A nanobody against a bacterial barnase inhibitor

The target is a bacterial barnase inhibitor, with the sequence: MTIILHFLRYIGRITMLTFTIDLTTVHSYFGLHEHLKEVFSLPDWYGRNMDALWDMLHCAFDEPATIEVIGVNGVRKDLKDVVRRLQLVLSYLEEEDGVLISYVRS

Its site spans helices, loops and a little strand, mixing hydrophobic side chains with acidic ones and exposed backbone.

The starting nanobody, numbered sequentially rather than by an antibody scheme, is: EVQLVESGGGLVQPGGSLRLSCVGSGRTIRKYIMGWYRQAPGQEPEFLARIFKGGTKEYADSVKGRFTISRDLAKSTVYLQMDYLKPEDTAVYYCNAYRVVHNEEAWGQGTQVTVSS

In silico complex, binder last:
């Protein structure tokens, strides 16, 4: 976080958004996308795949935003590939949209 | 909150074309996923097209190749170009705006399109 951004937060000029993806609650591919739908308030027609997630979230954040990801290392073996794809989407959001991505251990 | 007003509907012969417009006010449409739907009497609403904030476009199979969604962010306007119109395209056409993360959705009042000889 830059000194300028910190200063603006101090004087109340900037709204900061935080979203939490808690993978410890995720036990299936369907459950992952239902969790993502809840976290980001995605509509019922959300396509429930990683390309769809990118389309929904790319350029979606008007304010500085942080996405916290909890529990990556503890996901079920059969979900590791889809979680890896999620991490790739999040990395593109960080790179292209300036979203801060934080991987949090409990 | 964004407010949406559709225009451009009317009576057209089969095979003809129309261009619908949807002007957003109150907020710029830049922050919204913009879409078009239609509803004929006695039928469920039907998704037609949407344009994502990044510019990716999505179409229902029923209109692919005939309908084109586009937008002009400077005018806060989204368009639906409709070509090769058929009588079954007769419906009220609605503009929709959805803002993910903020759980905000808005609908226009609708514009009537009638395809008839």
């Amino acid at each position: 976080m830059t000194i300028i951004l910190h200063f603006l937060r101090y004087i109340g000029r900037i709204t900061m958004l935080t979203f939490t993806i808690d993978l410890t609650t995720v036990h299936s591919y369907f459950g992952l996308h239902e969790h993502l739908k809840e976290v980001f308030s995605l509509p019922d027609w959300y396509g429930r795949n990683m390309d769809a997630l990118w389309d929904m979230l790319h350029c979606a954040f008007d304010e500085p935003a942080t996405i916290e990801v909890i529990g990556v290392n503890g996901v079920r073996k059969d979900l590791k590939d889809v979680v890896r794809r999620l991490q790739l989407v999040l990395s593109y959001l960080e790179e292209e949209d300036g979203v801060l991505i934080s991987y949090v251990r409990s | 909150e964004v407010q949406l007003v559709e225009s451009g509907g009317g009576l057209v012969q089969p095979g003809g074309s129309l261009r619908l417009s949807c002007v957003g006010s109150g907020r710029t449409i830049r922050k919204y996923i913009m879409g078009w739907y239609r509803q004929a009497p006695g039928q469920e609403p039907e998704f037609l097209a949407r344009i994502f904030k990044g510019g990716t476009k999505e179409y229902a199979d029923s209109v692919k190749g005939r309908f084109t969604i586009s937008r002009d962010l400077a005018k806060s306007t989204v368009y639906l170009q409709m070509d090769y119109l058929k009588p079954e395209d007769t419906a009220v056409y609605y503009c929709n705006a959805y803002r993910v993360v903020h759980n905000e959705e808005a609908w226009g009042q609708g514009t009537q399109v009638t395809v008839s000889s």

At the outset, binder Ile33 and Phe52 lie against target Trp45 and Met56, while CDR3 runs along target Phe40 to Pro43 and reaches Phe19 and Phe61. Each variant is built on the best design so far, called the reference, and compared with it. All structures and outcomes here come from computation, with nothing measured at the bench.

Adding K31P+F52T to the binder is predicted to make binding much weaker. Lys31 in CDR1 forms a salt bridge with target Asp62, which proline cannot replace. In CDR2, Phe52 covers target Trp45, Asp55 and Met56, whereas threonine only grazes Asp55. Either the lost charge or the lost aromatic surface could be responsible.

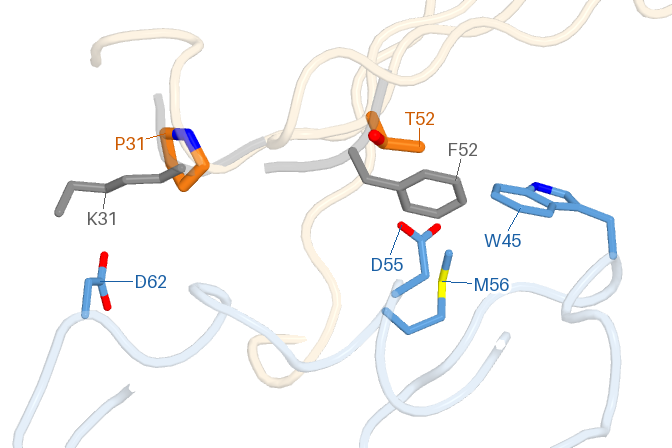
K31P+F52T, with old side chains in gray, new ones in orange, and target Trp45, Asp55, Met56 and Asp62 in blue. Only one of the repeated predictions is pictured each time, with dashes for its possible hydrogen bonds; the discussion ignores those that don't recur across predictions.

With G54L+Y98W introduced, the computed affinity falls sharply. Leu54 in CDR2 gains packing against target Trp54 and His58, and Trp98 in CDR3 spreads over target Leu42, Pro43 and Met56. However, Tyr98's hydrogen bond to the target Ser41 backbone disappears, and binder Lys53 and Thr56 lose packing. The added bulk may disturb the existing fit.

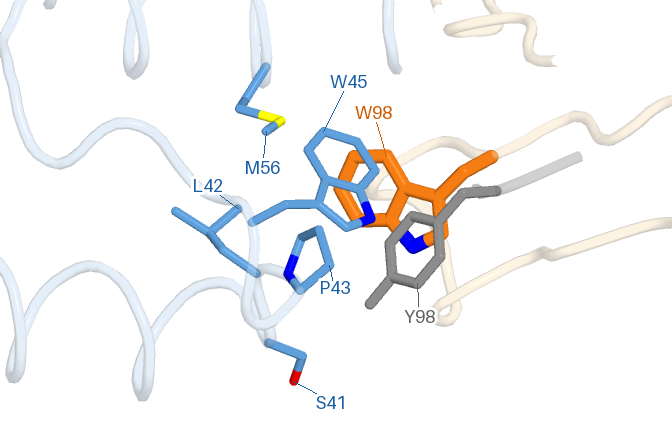
Y98W beside target Ser41, Leu42, Pro43, Trp45 and Met56.

Carrying T56V+N103W, the nanobody is expected to be a weaker binder than the reference. Thr56 in CDR2 rests on target Asp55, and valine, similar in size but lacking the hydroxyl, nearly loses that contact. Trp103 in CDR3 meets target Ser41 just as asparagine does, so its large ring finds no new partner.

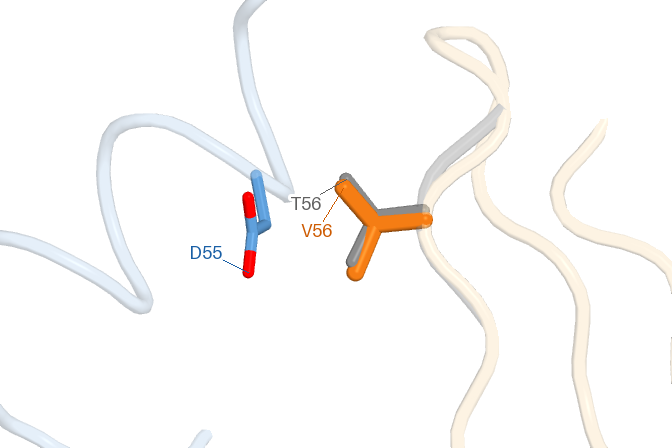
T56V next to target Asp55.

Adding F52Q+N103D should, by prediction, weaken binding greatly. Gln52 only brushes target Trp45 and Met56, a polar amide apparently being a poor substitute for a ring on this hydrophobic patch. Asp103 keeps the contact with target Ser41, though it brings negative charge toward an already acidic site.

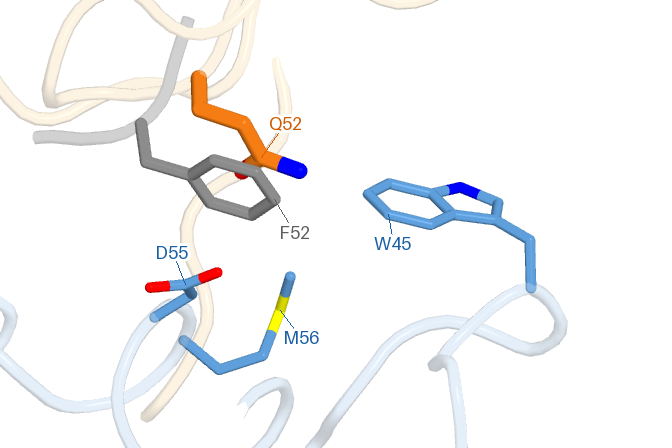
F52Q with target Trp45, Asp55 and Met56.

With K31R+H102R introduced, the predicted affinity rises. Arg31 exchanges lysine's salt bridge to target Asp62 for hydrogen bonds to the backbone of Cys59 and Phe61. In CDR3, His102 hardly reaches target Asp62 and Glu63, but the longer, reliably charged arginine forms salt bridges with both. Either edit may contribute, and both pass into the new reference.

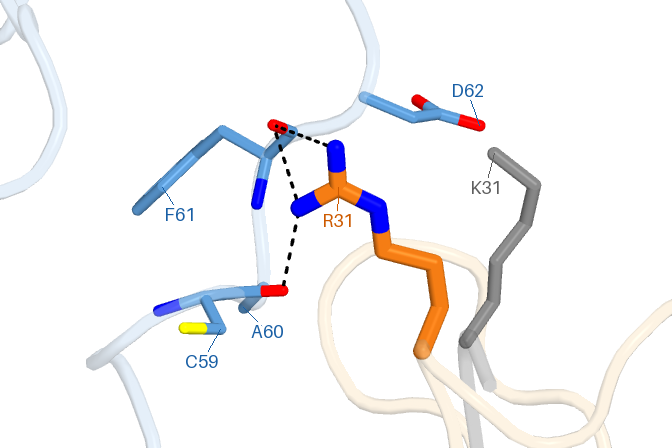
K31R alongside target Cys59, Ala60, Phe61 and Asp62.

Carrying Y98N+R102N, the nanobody is modelled as a weaker binder than the reference. Asn98 gives up tyrosine's hydrogen bond to the target Ser41 backbone and most of its packing against Pro43. Asn102 loses both salt bridges and finds no lasting partner. Asparagine seems too short at the first position and lacks the charge at the second.

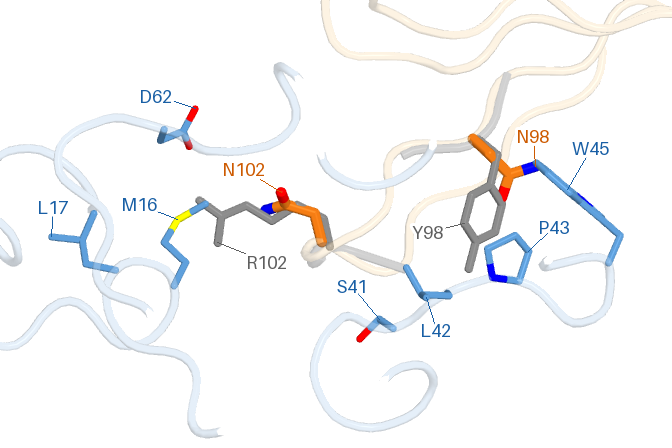
Y98N+R102N with target residues including Ser41, Pro43, Trp45 and Asp62.

Adding F52Q+T56V+Y98S+R99V is expected to make binding far weaker. The binder cannot be placed reliably, so its new contacts are unknown. The edits remove two aromatic rings, the Thr56 hydroxyl that bonds to target Asp55 in this reference, and the Arg99 charge that pairs with target Asp62. Their separate costs cannot be told apart.

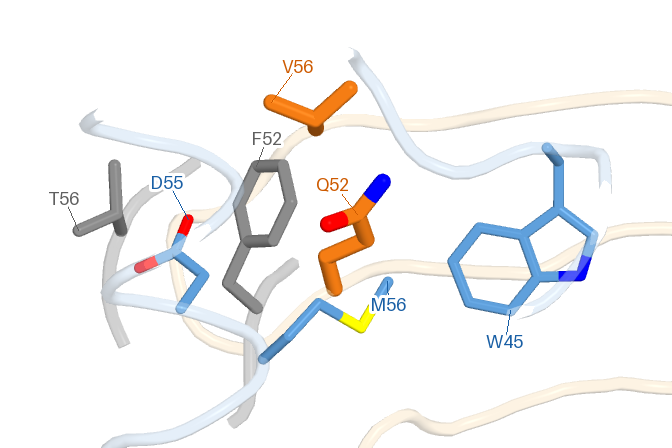
F52Q+T56V shown with target Trp45, Asp55 and Met56.

With R31K+K53Y+G54D+V101I introduced, the modelled affinity drops. Lys31 lacks arginine's bond to the target Phe61 backbone. Tyr53 still lies against target Cys59 and Ala60 but loses lysine's bonds to the Asp55 and Met56 backbone. Binder Asp54 meets target His58, perhaps uncomfortably near the like-charged Asp55. Ile101 adds contact with target Ala60, which does not rescue the combination.

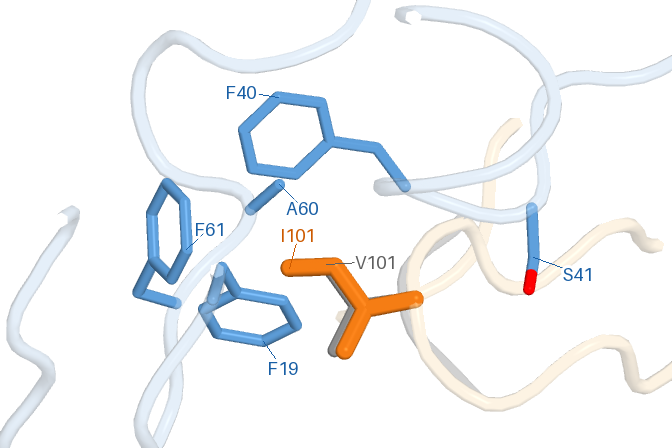
V101I among target Phe19, Phe40, Ala60 and Phe61.

Carrying K53G+G54T, the nanobody is predicted to be a stronger binder than the reference. Gly53 surrenders lysine's hydrogen bonds and most of its packing. In return, position 54 goes from skimming target His58 to nestling against Trp54, Asp55 and His58, with a hydrogen bond to Asp55. Threonine's methyl and hydroxyl plausibly suit this partly aromatic, partly acidic surface. Both edits are kept.

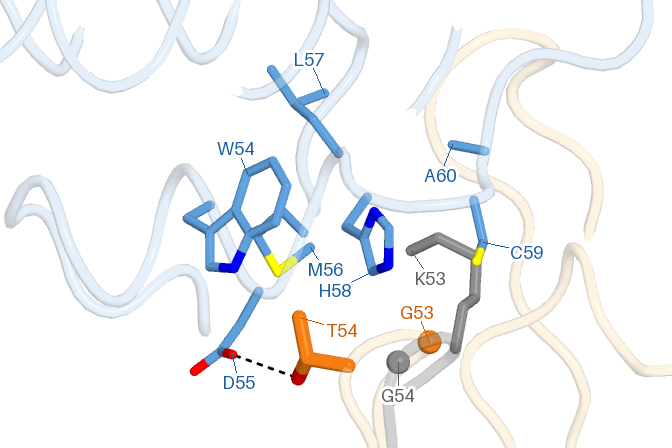
K53G+G54T along the target stretch from Trp54 to Ala60.

Adding F52L+G53L is computed to loosen binding. Leu52 reaches the same target residues as phenylalanine, and Leu53 gains target His58 and Ala60, while binder Thr56 loses its packing against target Asp55. The contacts do not clearly explain the decline. A flat ring may fit better at 52, or the loop may need glycine's flexibility at 53.

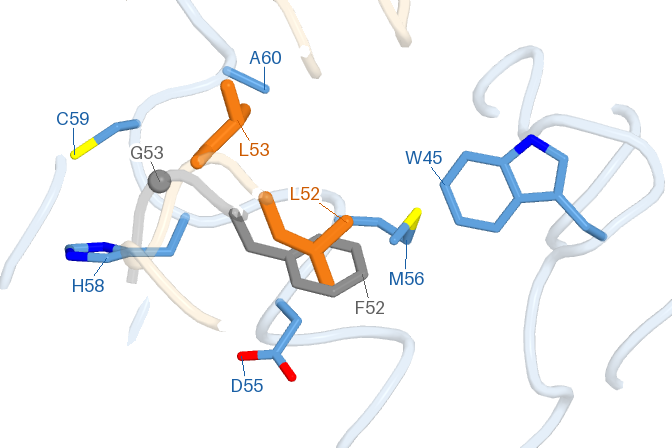
F52L+G53L with target Trp45, Asp55, Met56, His58 and Ala60.

With G53L+R102Q introduced, the predicted affinity falls steeply. Leu53 again adds packing, here against target Cys59 and Ala60. In this reference Arg102 leans on target Leu17 and pairs with Asp62, whereas neutral glutamine merely skims Ala60 and Asp62. The lost salt bridge is a likely cost, though Leu53 may share the blame.

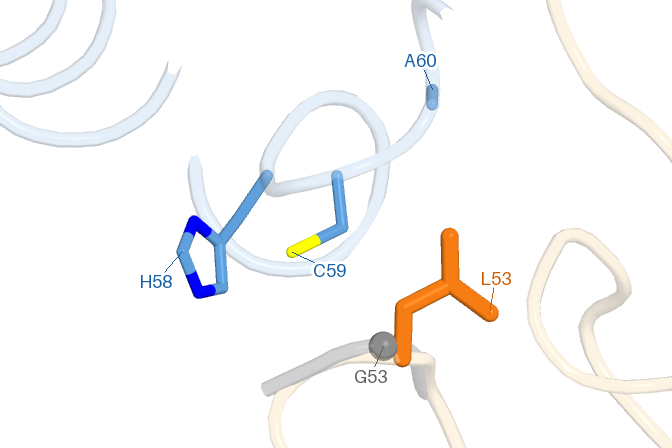
G53L near target His58, Cys59 and Ala60.

Carrying I33L+R50F, the nanobody is expected to be a far weaker binder than the reference. Before the edits, Ile33 in CDR1 and Arg50 in CDR2 both press against target Trp45, with Ile33 also reaching Met56. The variant has no dependable bound structure, so one can only suspect that this patch needs a particular shape as well as hydrophobicity.

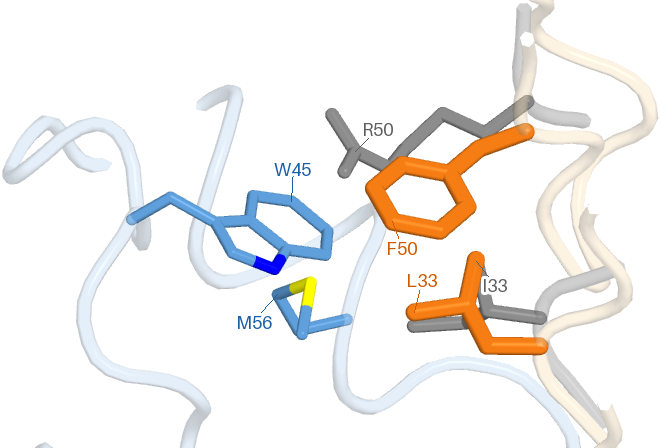
I33L+R50F shown with target Trp45 and Met56.

Adding R30S+Y32S+V101T+N103G is predicted to make binding tighter. Thr101 keeps valine's packing against target Phe19 and Phe61, lets go of Ala60, and restores a backbone-to-backbone hydrogen bond with Phe40 that the reference has lost. Valine makes that bond in other variants, so loop positioning may be what matters. Gly103 largely withdraws from target Ser41, and CDR1 positions 30 and 32 make little or no contact before or after. The cause remains uncertain, and all four edits join the reference.

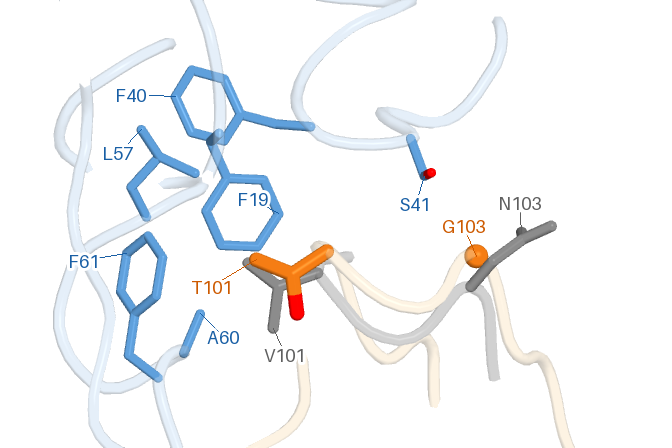
V101T+N103G with target Phe19, Phe40, Ser41 and Phe61.

With T54N+T56F introduced, the computed affinity holds about steady. Asn54 preserves the hydrogen bond to target Asp55 and packs against His58 and Cys59, leaving Trp54. Phe56 loses threonine's bond to Asp55 but still rests on it. One polar partner for this aspartate may be enough. The reference is unchanged.

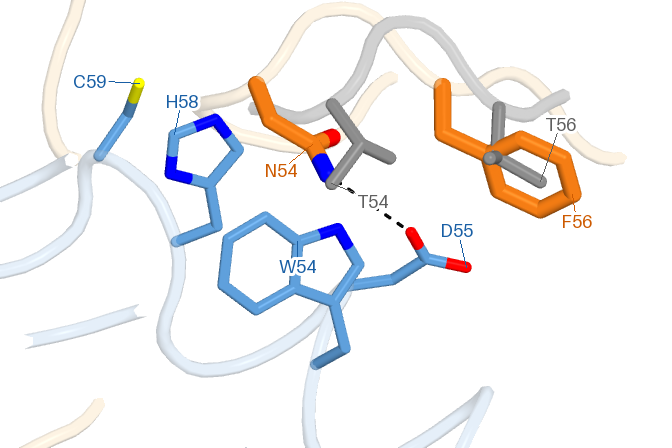
T54N+T56F beside target Trp54, Asp55, His58 and Cys59.

Carrying R99Y+R102K, the nanobody is predicted to bind much like the reference. Arg99 by now only grazes target Ala60 and Asp62, so a tyrosine without stable contacts forfeits little. Lys102 pairs with target Asp62 and Glu63, where this reference's arginine pairs with Glu63 alone, suggesting that either cation serves. Neither edit is kept.

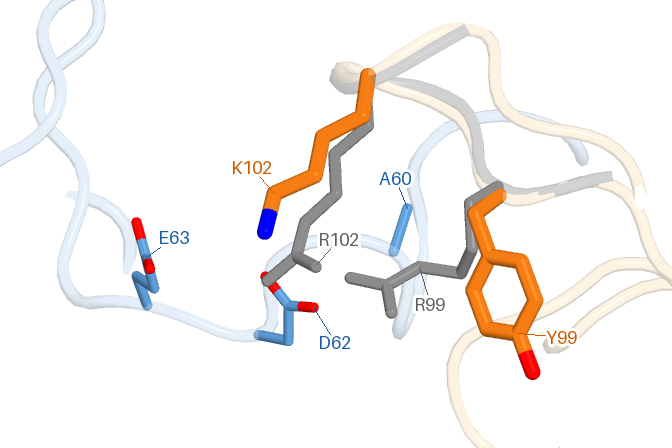
R99Y+R102K with target Ala60, Asp62 and Glu63.

Adding R50Y+F52Y+T56K+T101V is expected to weaken binding. Tyr50 gains a hydrogen bond to target Trp45, Lys56 replaces a hydrogen bond to target Asp55 with a salt bridge, and Val101 retains threonine's contacts. However, Tyr52 loses target Met56 and binder Val100 loses target Leu42. The new polar contacts may not repay the lost hydrophobic packing, and the reference stands.

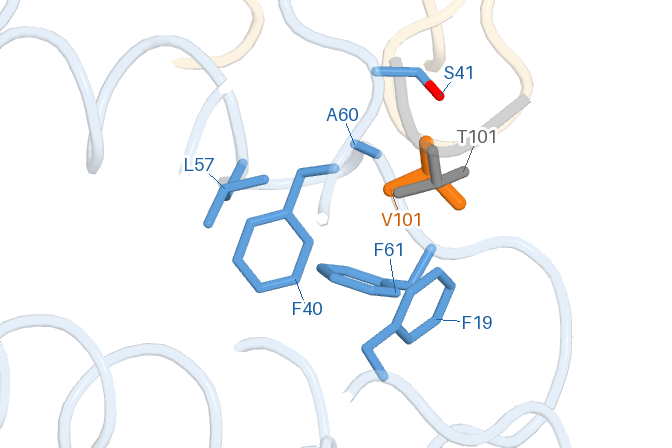
T101V among target Phe19, Phe40 and Phe61.

The best design overall carries R30S+K31R+Y32S+K53G+G54T+V101T+H102R+N103G. It has a confidently modelled interface and is predicted to bind far better than the start. Its sequence is: EVQLVESGGGLVQPGGSLRLSCVGSGRTISRSIMGWYRQAPGQEPEFLARIFGTGTKEYADSVKGRFTISRDLAKSTVYLQMDYLKPEDTAVYYCNAYRVTRGEEAWGQGTQVTVSS

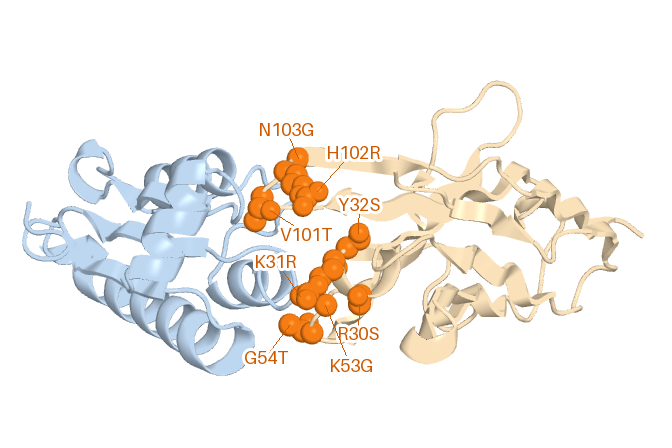
The whole final complex, with the target pale blue, the binder pale orange, and side chains that differ from the start as orange spheres.

Since every variant combines edits, preferences at single positions are inferences. The predictions favor a closely fitted center, with binder Ile33, Arg50 and Phe52 around target Trp45, and Ile33, Phe52 and Val100 against target Met56. In CDR3, they favor Tyr98 bonding to the target Ser41 backbone, and a compact branched residue at 101 that meets target Phe19 and Phe61 while its backbone pairs with Phe40.

Around that center, they favor hydrogen bond donors and positive charge: Arg31 for the target backbone at Cys59, glycine at 53 followed by threonine or asparagine for target Asp55, and arginine or lysine at 102 for target Asp62 and Glu63. Binder positions 56 and 99 appear to allow some variation once these are in place. The predictions argue against replacing Phe52 or Tyr98, changing Ile33 and Arg50 together, putting leucine or tyrosine at 53, or neutralizing 102, even when the variant gains new contacts.